Scientist: The surface this binder covers, on the N-acetyltransferase GCN5 from Flavobacteriales, takes in a helix, the loop leading into it, some strand residues and a second loop.

The target is: MDLVLETERLLIRPFKIGDEKGVFCFSSNPEVQKYTSNTVLKTIEEAVSLIKNVWLKDYDTYGYGRFAVIDKTTNKIIGFNGLKYISEINQTDLGYRFLPEYWGKGIATESSKAIITYAFDTLKLSQLIAFVEKENLASTSVLKKLGFAHNDTKPYPGETVDLFWYKLTKSEYQKKVNHV

The starting minibinder, 93 residues long, is: MRAPVLSPFNAQLVRQAERSMERSRKRGGILTEEQMEELLDFIASVDFSEMDLEEALAALREEFAGRGSFSEKDLYRELRRLFQRAFRRVMRQ

Structure prediction before any mutation:
């Protein structure tokens, strides 16, 4: 998969074998994983497995997935932003995670705008969803800035804890682009 | 201690299953500790890295559906729920 998205501060590209040190850095951090159902990674080899068996597999199967976000000034991976197809509900989510030193600097919003443009303009998706724990006010704020609207409150498939579900349709995206 | 895990992918599955088992114990889940350990041994020893969820569930069914300890529908259903949740959580990262 050969994709490079660029923003003011960021490069965004598919993960590859060789990225495991950067992946381990954010995936082994408990603060990064606080509002997720995921456990922290324990070894670099687990980061290799995440790239190979989850993210590269998603690219091959669906043509998109989670992407590495790189700080242009350091050339280091600072987290991920991207898309996940959820076959149980036939929907694609927008989701991100960043190292704590990058929080509160508009990085999530900046990277998400690029991903949203790619999803609607290049991938031709009809809508995107996102879901957050109700206590995750920072992520809720980012979703609202991006034009997502609260759509439902329910668990993720196979889970029991309610999440806040947000939606952004292609039509809503196109209206926002036209007014800017 | 259970048998060594086959791979780093299996290690992530084991941790997710253990997390779900801890929640099940707190809610008064129906599986015994021995039954949970049978599931963990399976998860540790089978190569799931090239499987999708449907293939992984078929492997689970082949291993457990005929076992006397899981022959009751409710026991097998709970085993499947724990496994499926662990698999989904690893794959949705």
């Amino acid at each position: 998969m050969d994709l490079v998205l660029e923003t003011e501060r960021l490069l965004i590209r598919p993960f590859k074998i060789g990225d495991e040190k950067g992946v381990f850095c954010f995936s082994s951090n408990p603060e990064v994983q606080k509002y997720t159902s995921n456990t922290v990674l324990k070894t670099i080899e687990e980061a290799v497995s995440l790239i190979k068996n989850v993210w590269l597999k998603d690219y091959d199967t669906y043509g998109y997935g989670r992407f590495a976000v790189i700080d242009k000034t350091t050339n280091k991976i600072i987290g991920f932003n991207g898309l996940k197809y959820i076959s149980e509900i036939n929907q694609t989510d927008l989701g991100y995670r960043f190292l704590p030193e990058y929080w509160g600097k508009g990085i999530a919003t900046e990277s998400s705008k690029a991903i949203i443009t790619y999803a609607f303009d290049t991938l031709k998706l009809s809508q995107l969803i996102a879901f957050v724990e109700k206590e995750n006010l920072a992520s809720t704020s980012v979703l609202k800035k991006l034009g997502f609207a609260h759509n439902d409150t329910k668990p993720y498939p196979g889970e029991t804890v309610d999440l806040f579900w947000y939606k952004l349709t292609k039509s809503e995206y196109q209206k926002k682009v036209n007014h800017v | 201690m259970r048998a060594p895990v086959l791979s780093p992918f299996n290690a992530q599955l084991v941790r997710q299953a253990e997390r779900s088992m801890e929640r099940s114990r707190k809610r008064g889940g129906i599986l015994t500790e021995e039954q949970m350990e049978e599931l963990l041994d399976f998860i540790a020893s089978v190569d799931f890295s090239e499987m999708d969820l449907e293939e992984a569930l078929a492997a689970l069914r082949e291993e457990f559906a005929g076992r006397g300890s899981f022959s009751e529908k409710d026991l097998y259903r709970e085993l499947r729920r724990l496994f499926q949740r662990a698999f989904r959580r690893v794959m949705r990262q």

Colleague: It meets that surface mainly through its helices 1 and 4. Every structure and binding outcome here is computed, and none is measured. Each variant is compared with the parent, the best design so far.

Scientist: Take Q12→R with V90→I. In helix 1, Q12 touches target L41 and hydrogen-bonds to target E46's backbone; in helix 4, V90 grazes target V54. Is predicted binding up, down or flat?

Colleague: Down, sharply, so the parent stays. R12 reaches target L50 but loses the hydrogen bond, while I90 still only grazes V54. A charge may sit poorly between the target's leucines, though either substitution could be responsible.

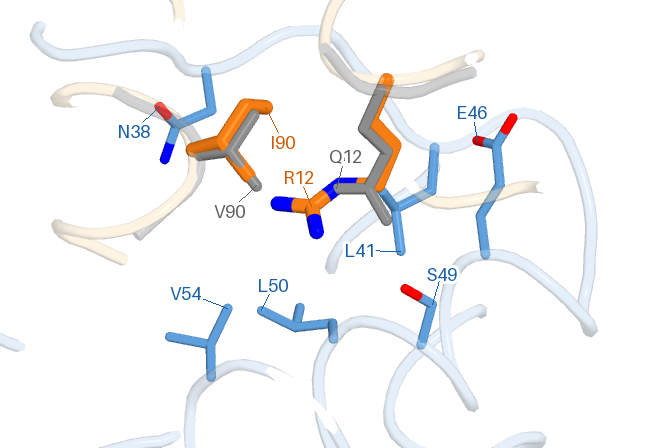
Q12→R and V90→I near target L41, E46, L50 and V54, with old side chains gray, new ones orange and target residues blue. Only one of the repeated predictions is pictured each time, with dashes for its possible hydrogen bonds; a bond that most other predictions lack is treated as absent in the text.

Scientist: R15, in helix 1, touches target K42 and forms a salt bridge with target E46; loop residue D52 brushes target K57. Would R15→L with D52→Y weaken binding?

Colleague: Yes, the prediction is much weaker, and we keep the parent. L15 touches target T39 and Y52 rests against K57. Leucine cannot pair with E46, a plausible cost, although the tyrosine may contribute.

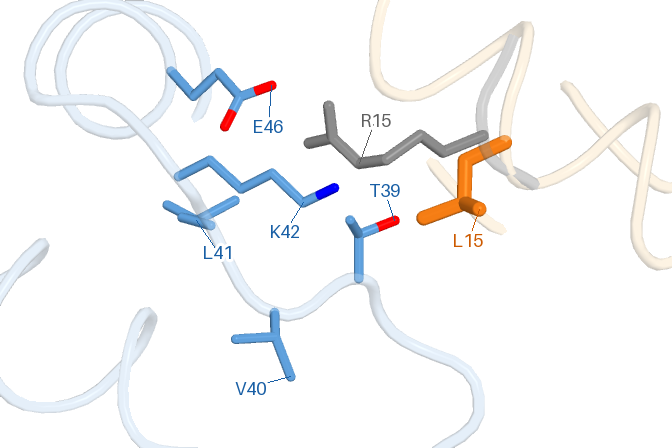
R15→L beside target T39, K42 and E46.

Scientist: Predict how V5→A with R85→Q affects complex formation. Loop residue V5 has no lasting target contact. R85, in helix 4, bonds to target G158's backbone and pairs with target E159.

Colleague: Complex formation is predicted to be favoured, and this becomes the parent. A5 stays clear of the target, and Q85 touches E159 without either bond. Binder R15 gains target T39, and binder R19 bonds to target N38's backbone. Helix 1 may settle better, but neither substitution can take sole credit.

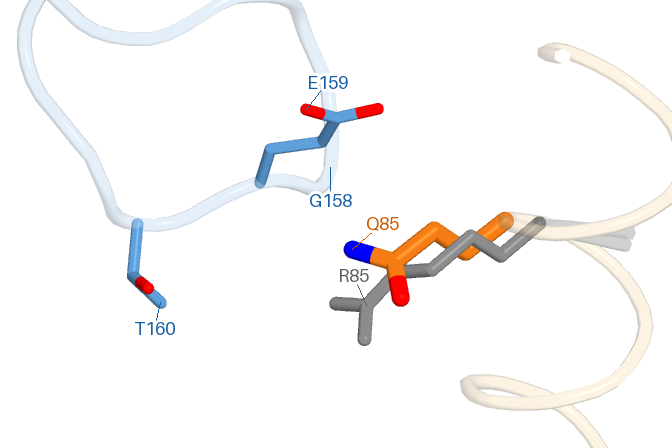
R85→Q beside target G158, E159 and T160.

Scientist: P8, in helix 1, lies against target E45 and E46. If I introduce P8→A, does binding go down?

Colleague: No, predicted binding goes up, so A8 is carried forward. It keeps both contacts, while binder R19 adds target T36 and T39, and binder M91 meets target V54. Alanine's good fit in helices may help seat this one.

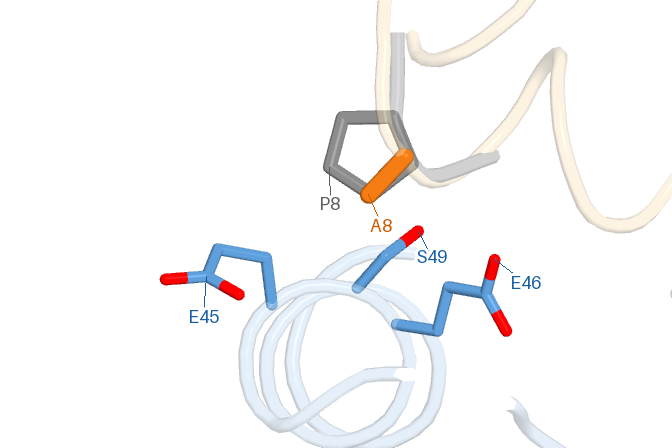
P8→A beside target E45, E46 and S49.

Scientist: Loop residue M51 hydrogen-bonds through its backbone to target K57. Up, down or flat after M51→I?

Colleague: Flat in the prediction, so M51 stays. I51 only skims K57, and binder S49 loses its backbone bond to target N53. These peripheral bonds seem to count for little.

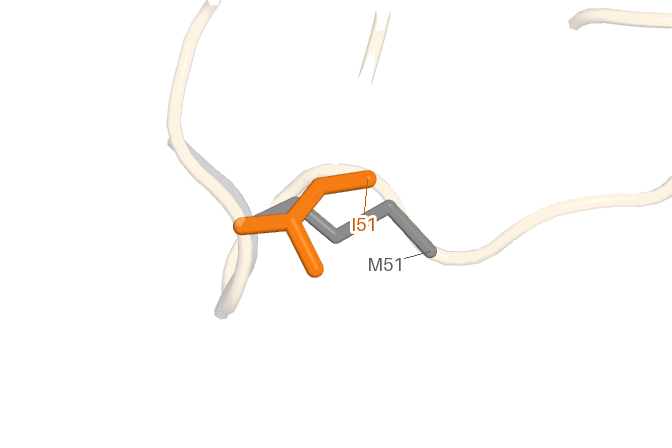
M51→I, with no target residue close enough to be drawn.

Scientist: In helix 4, R89 touches target S37, bonds through its backbone to target N38 and pairs with target E159. I wonder whether R89→T makes a weaker binder.

Colleague: A far weaker one, by prediction, and the parent stands. The variant has no reliable placement on the target, so I can't describe new contacts. Threonine probably lacks the reach and charge to link those two target loops.

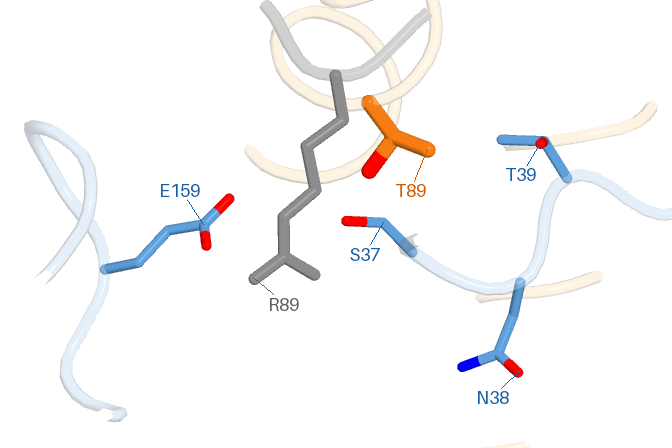
R89→T beside target S37, N38 and E159.

Scientist: What do you predict for the complex with R23→W and R92→E? R23, in helix 1, grazes target V161. R92, in helix 4, contacts target S37, R66 and Y156 and pairs with target E159.

Colleague: It is predicted to be strongly disfavoured, so neither is kept. W23 rests on V161 and E92 hydrogen-bonds to Y156, but the salt bridge is gone and E92 sits near target E88. Repulsion between those acids is a likely cause, though the tryptophan isn't tested alone.

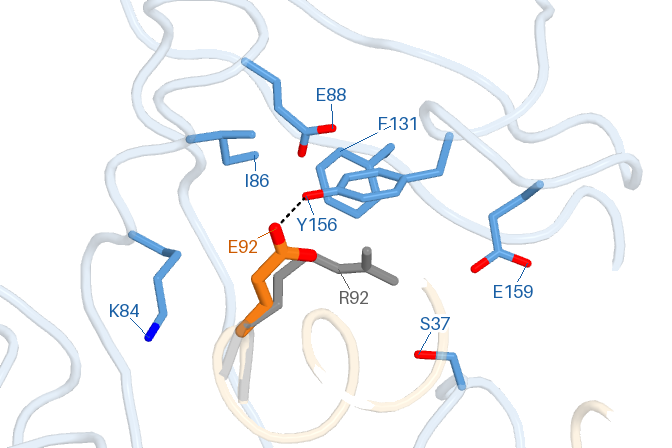
R92→E among target E88, Y156 and E159.

Scientist: R15 now touches target T39 as well as K42 and E46, and binder R88, in helix 4, pairs with target E88. Does binding fall with R15→Y and R88→A?

Colleague: Yes, predicted binding drops steeply, and the parent remains. Y15 touches T39 and bonds to target N38's backbone, while A88 loses steady contact. Both salt bridges disappear, as do backbone bonds from binder Q16 and R19 to that target loop. Any of these losses could matter.

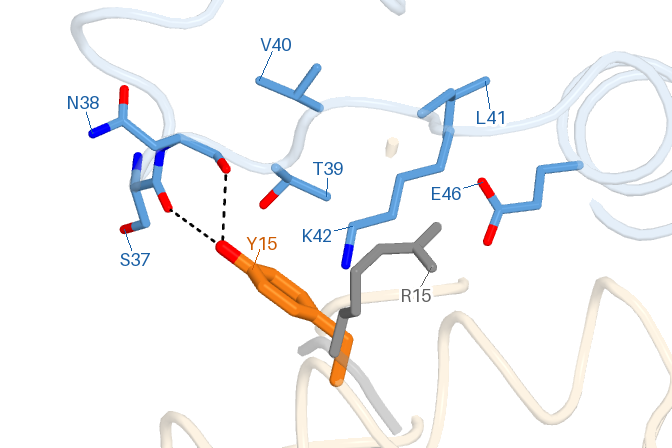
R15→Y beside target N38, T39, K42 and E46.

Scientist: In helix 1, F9 lies against target N53 and A11 just reaches target E46. Which way does binding move with F9→W and A11→L?

Colleague: Far down in the prediction, so both are dropped. W9 adds target V54 and L11 remains marginal, but binder Q16 and R19 lose contacts with the target's T36–T39 loop. The added bulk may shift the helix.

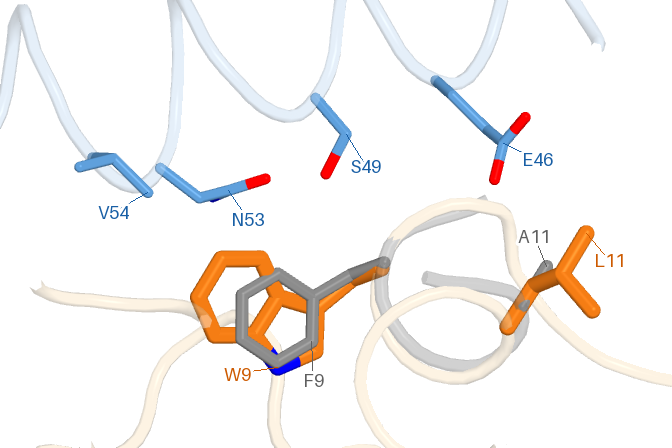
F9→W and A11→L near target E46, N53 and V54.

Scientist: Would R15→P alone weaken binding, at the position touching target T39, K42 and E46?

Colleague: Yes, greatly, as modelled, so R15 stays. P15 holds no steady contact, and binder Q16 and R19 lose backbone bonds to the target. Every replacement here loses the E46 salt bridge, but proline probably distorts the helix too.

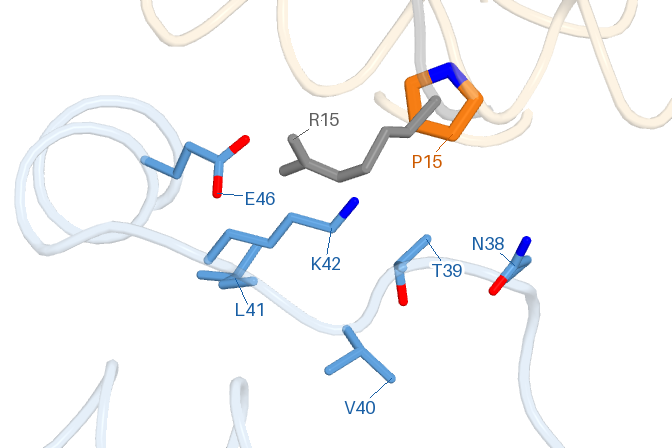
R15→P beside target T39, K42 and E46.

Scientist: R27, in helix 1, skims target T160 and V161, and loop residue E50 skims target K52 and N53. How would R27→F with E50→P affect complex formation?

Colleague: It is predicted to be heavily disfavoured, with no dependable binding position, and the parent is unchanged. Such faint contacts don't explain it, though proline might strain the binder's loop.

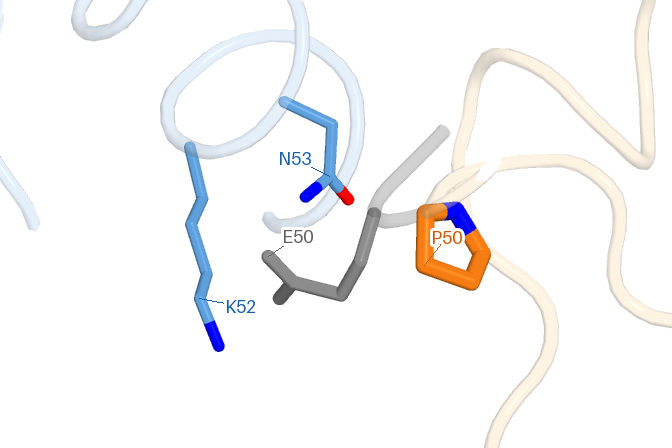
E50→P near target K52 and N53, with the variant overlaid on the parent's pose.

Scientist: R19, in helix 1, bonds to the backbone of target T36, S37 and N38, and Q85 touches target E159. If I introduce R19→F and Q85→E, does binding drop?

Colleague: No, it is predicted to hold about steady, and we stay with the parent. F19 keeps only a contact with target T39, and E85 puts acid beside acid. Binder Q16 gains a bond to N38, which may compensate, but the contacts don't really explain this tolerance.

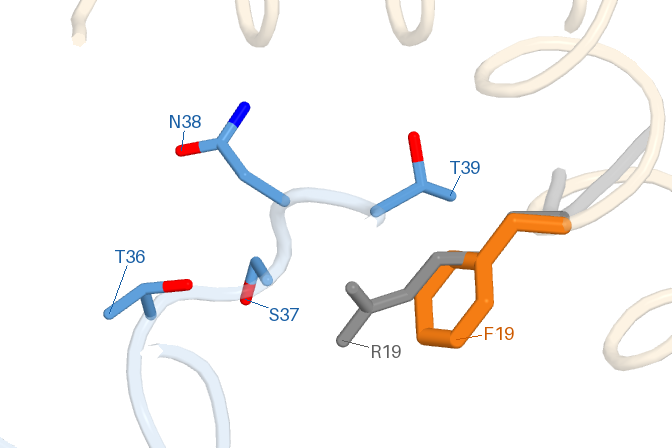
R19→F beside target T36, S37, N38 and T39.

Scientist: And R27→K, where the arginine skims target T160 and V161: up, down or flat?

Colleague: Computed binding is flat, so R27 stays. K27 hydrogen-bonds to T160, but the two long, basic side chains appear interchangeable at this edge.

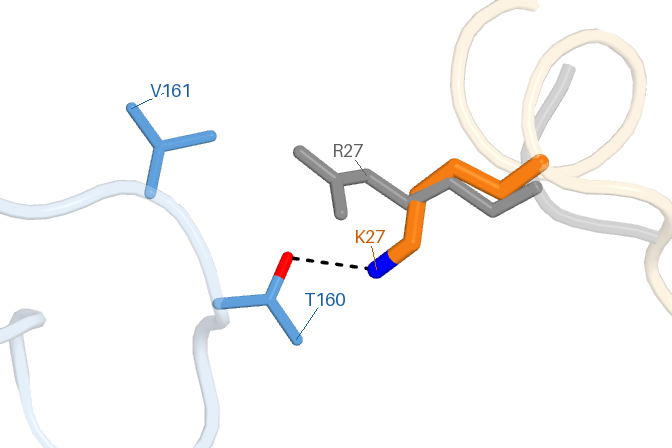
R27→K beside target T160 and V161.

Scientist: In this parent Q12 touches target L41, and V90 grazes target N38 and V54. Does Q12→M with V90→L give a weaker binder?

Colleague: A stronger one, in fact, by prediction, and it becomes the parent. M12 lies against target L41, E46 and S49, L90 remains marginal, and binder Q93 gains a bond to target R97. Flexible, uncharged methionine may fill this spot better than glutamine or arginine, though position 90 changes in both comparisons.

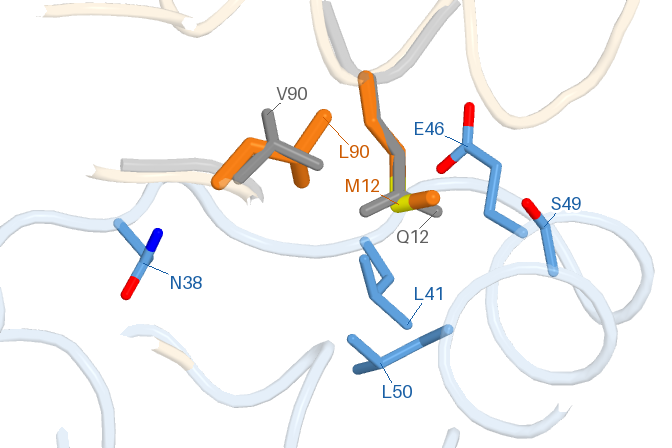
Q12→M and V90→L near target N38, L41, E46 and S49.

Scientist: Q16, in helix 1, bonds to target N38 and the backbone of target S37; binder E50 grazes target K52, N53 and K57. What is the prediction for Q16→R with E50→K?

Colleague: Complex formation is predicted to be disfavoured, so the parent holds. R16 keeps the S37 bond and touches target T39 but loses the N38 bond, and K50 only brushes K57. Arginine may crowd binder R15 and R19, which each lose a contact, or K50 may repel the target's lysines.

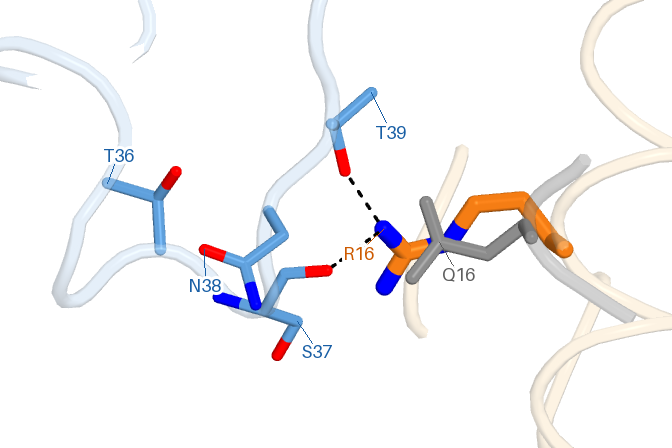
Q16→R beside target S37, N38 and T39.

Scientist: With F9 against target N53 and Q85 against target E159, does binding go down after F9→Y and Q85→E?

Colleague: Yes, the prediction drops, and neither is kept. Both contacts persist, but binder R89 loses its bond to target N38. E85 again faces a like charge; since it is tolerated alongside F19, the tyrosine or the combination may be responsible.

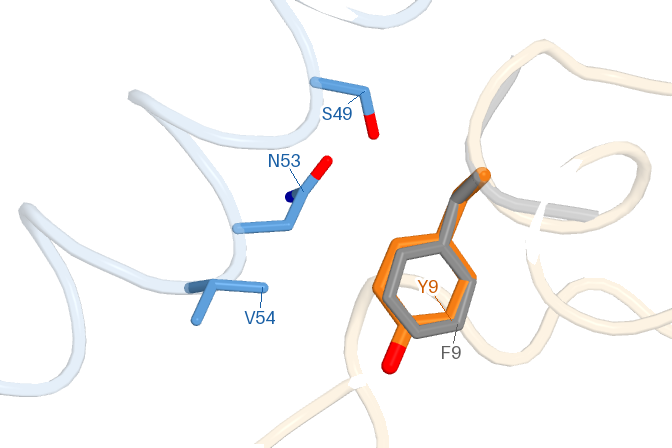
F9→Y beside target S49, N53 and V54.

Scientist: Which design comes out best overall?

Colleague: The one carrying V5→A, P8→A, Q12→M, R85→Q and V90→L. Its predicted binding is far better than the start's, with a confidently modelled interface.

Its sequence is: MRAPALSAFNAMLVRQAERSMERSRKRGGILTEEQMEELLDFIASVDFSEMDLEEALAALREEFAGRGSFSEKDLYRELRRLFQQAFRRLMRQ

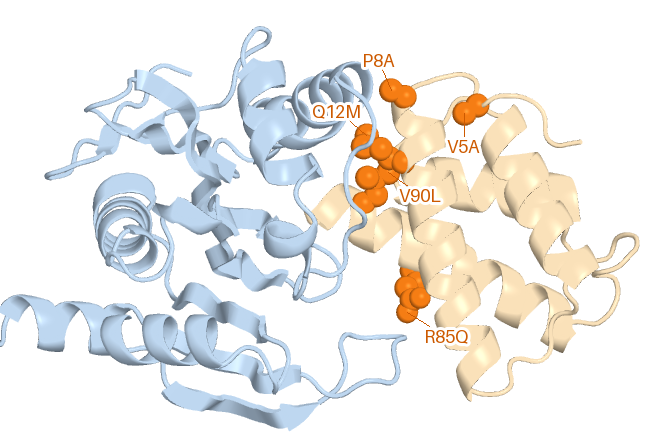
The whole final complex, with the target pale blue, the binder pale orange and side chains that differ from the start as orange spheres.

Scientist: So what does this target want from a binder?

Colleague: The predictions favour arginines facing its acids: binder R89 at target E159 and binder R15 at target E46, with less direct evidence for R88 and R92 near target E88 and Y156. Position 85 can do without that charge. Along helix 1 they favour alanine at 8, phenylalanine at 9, methionine at 12 and glutamine at 16, though only the alanine is tested alone. Binder M91 and Q93 add contacts but are never varied, while 19, 27 and 51 tolerate some change. The predictions argue against proline in helix 1 and shortening R89 and, more tentatively, against an acid at 92 or extra bulk at 9 and 11.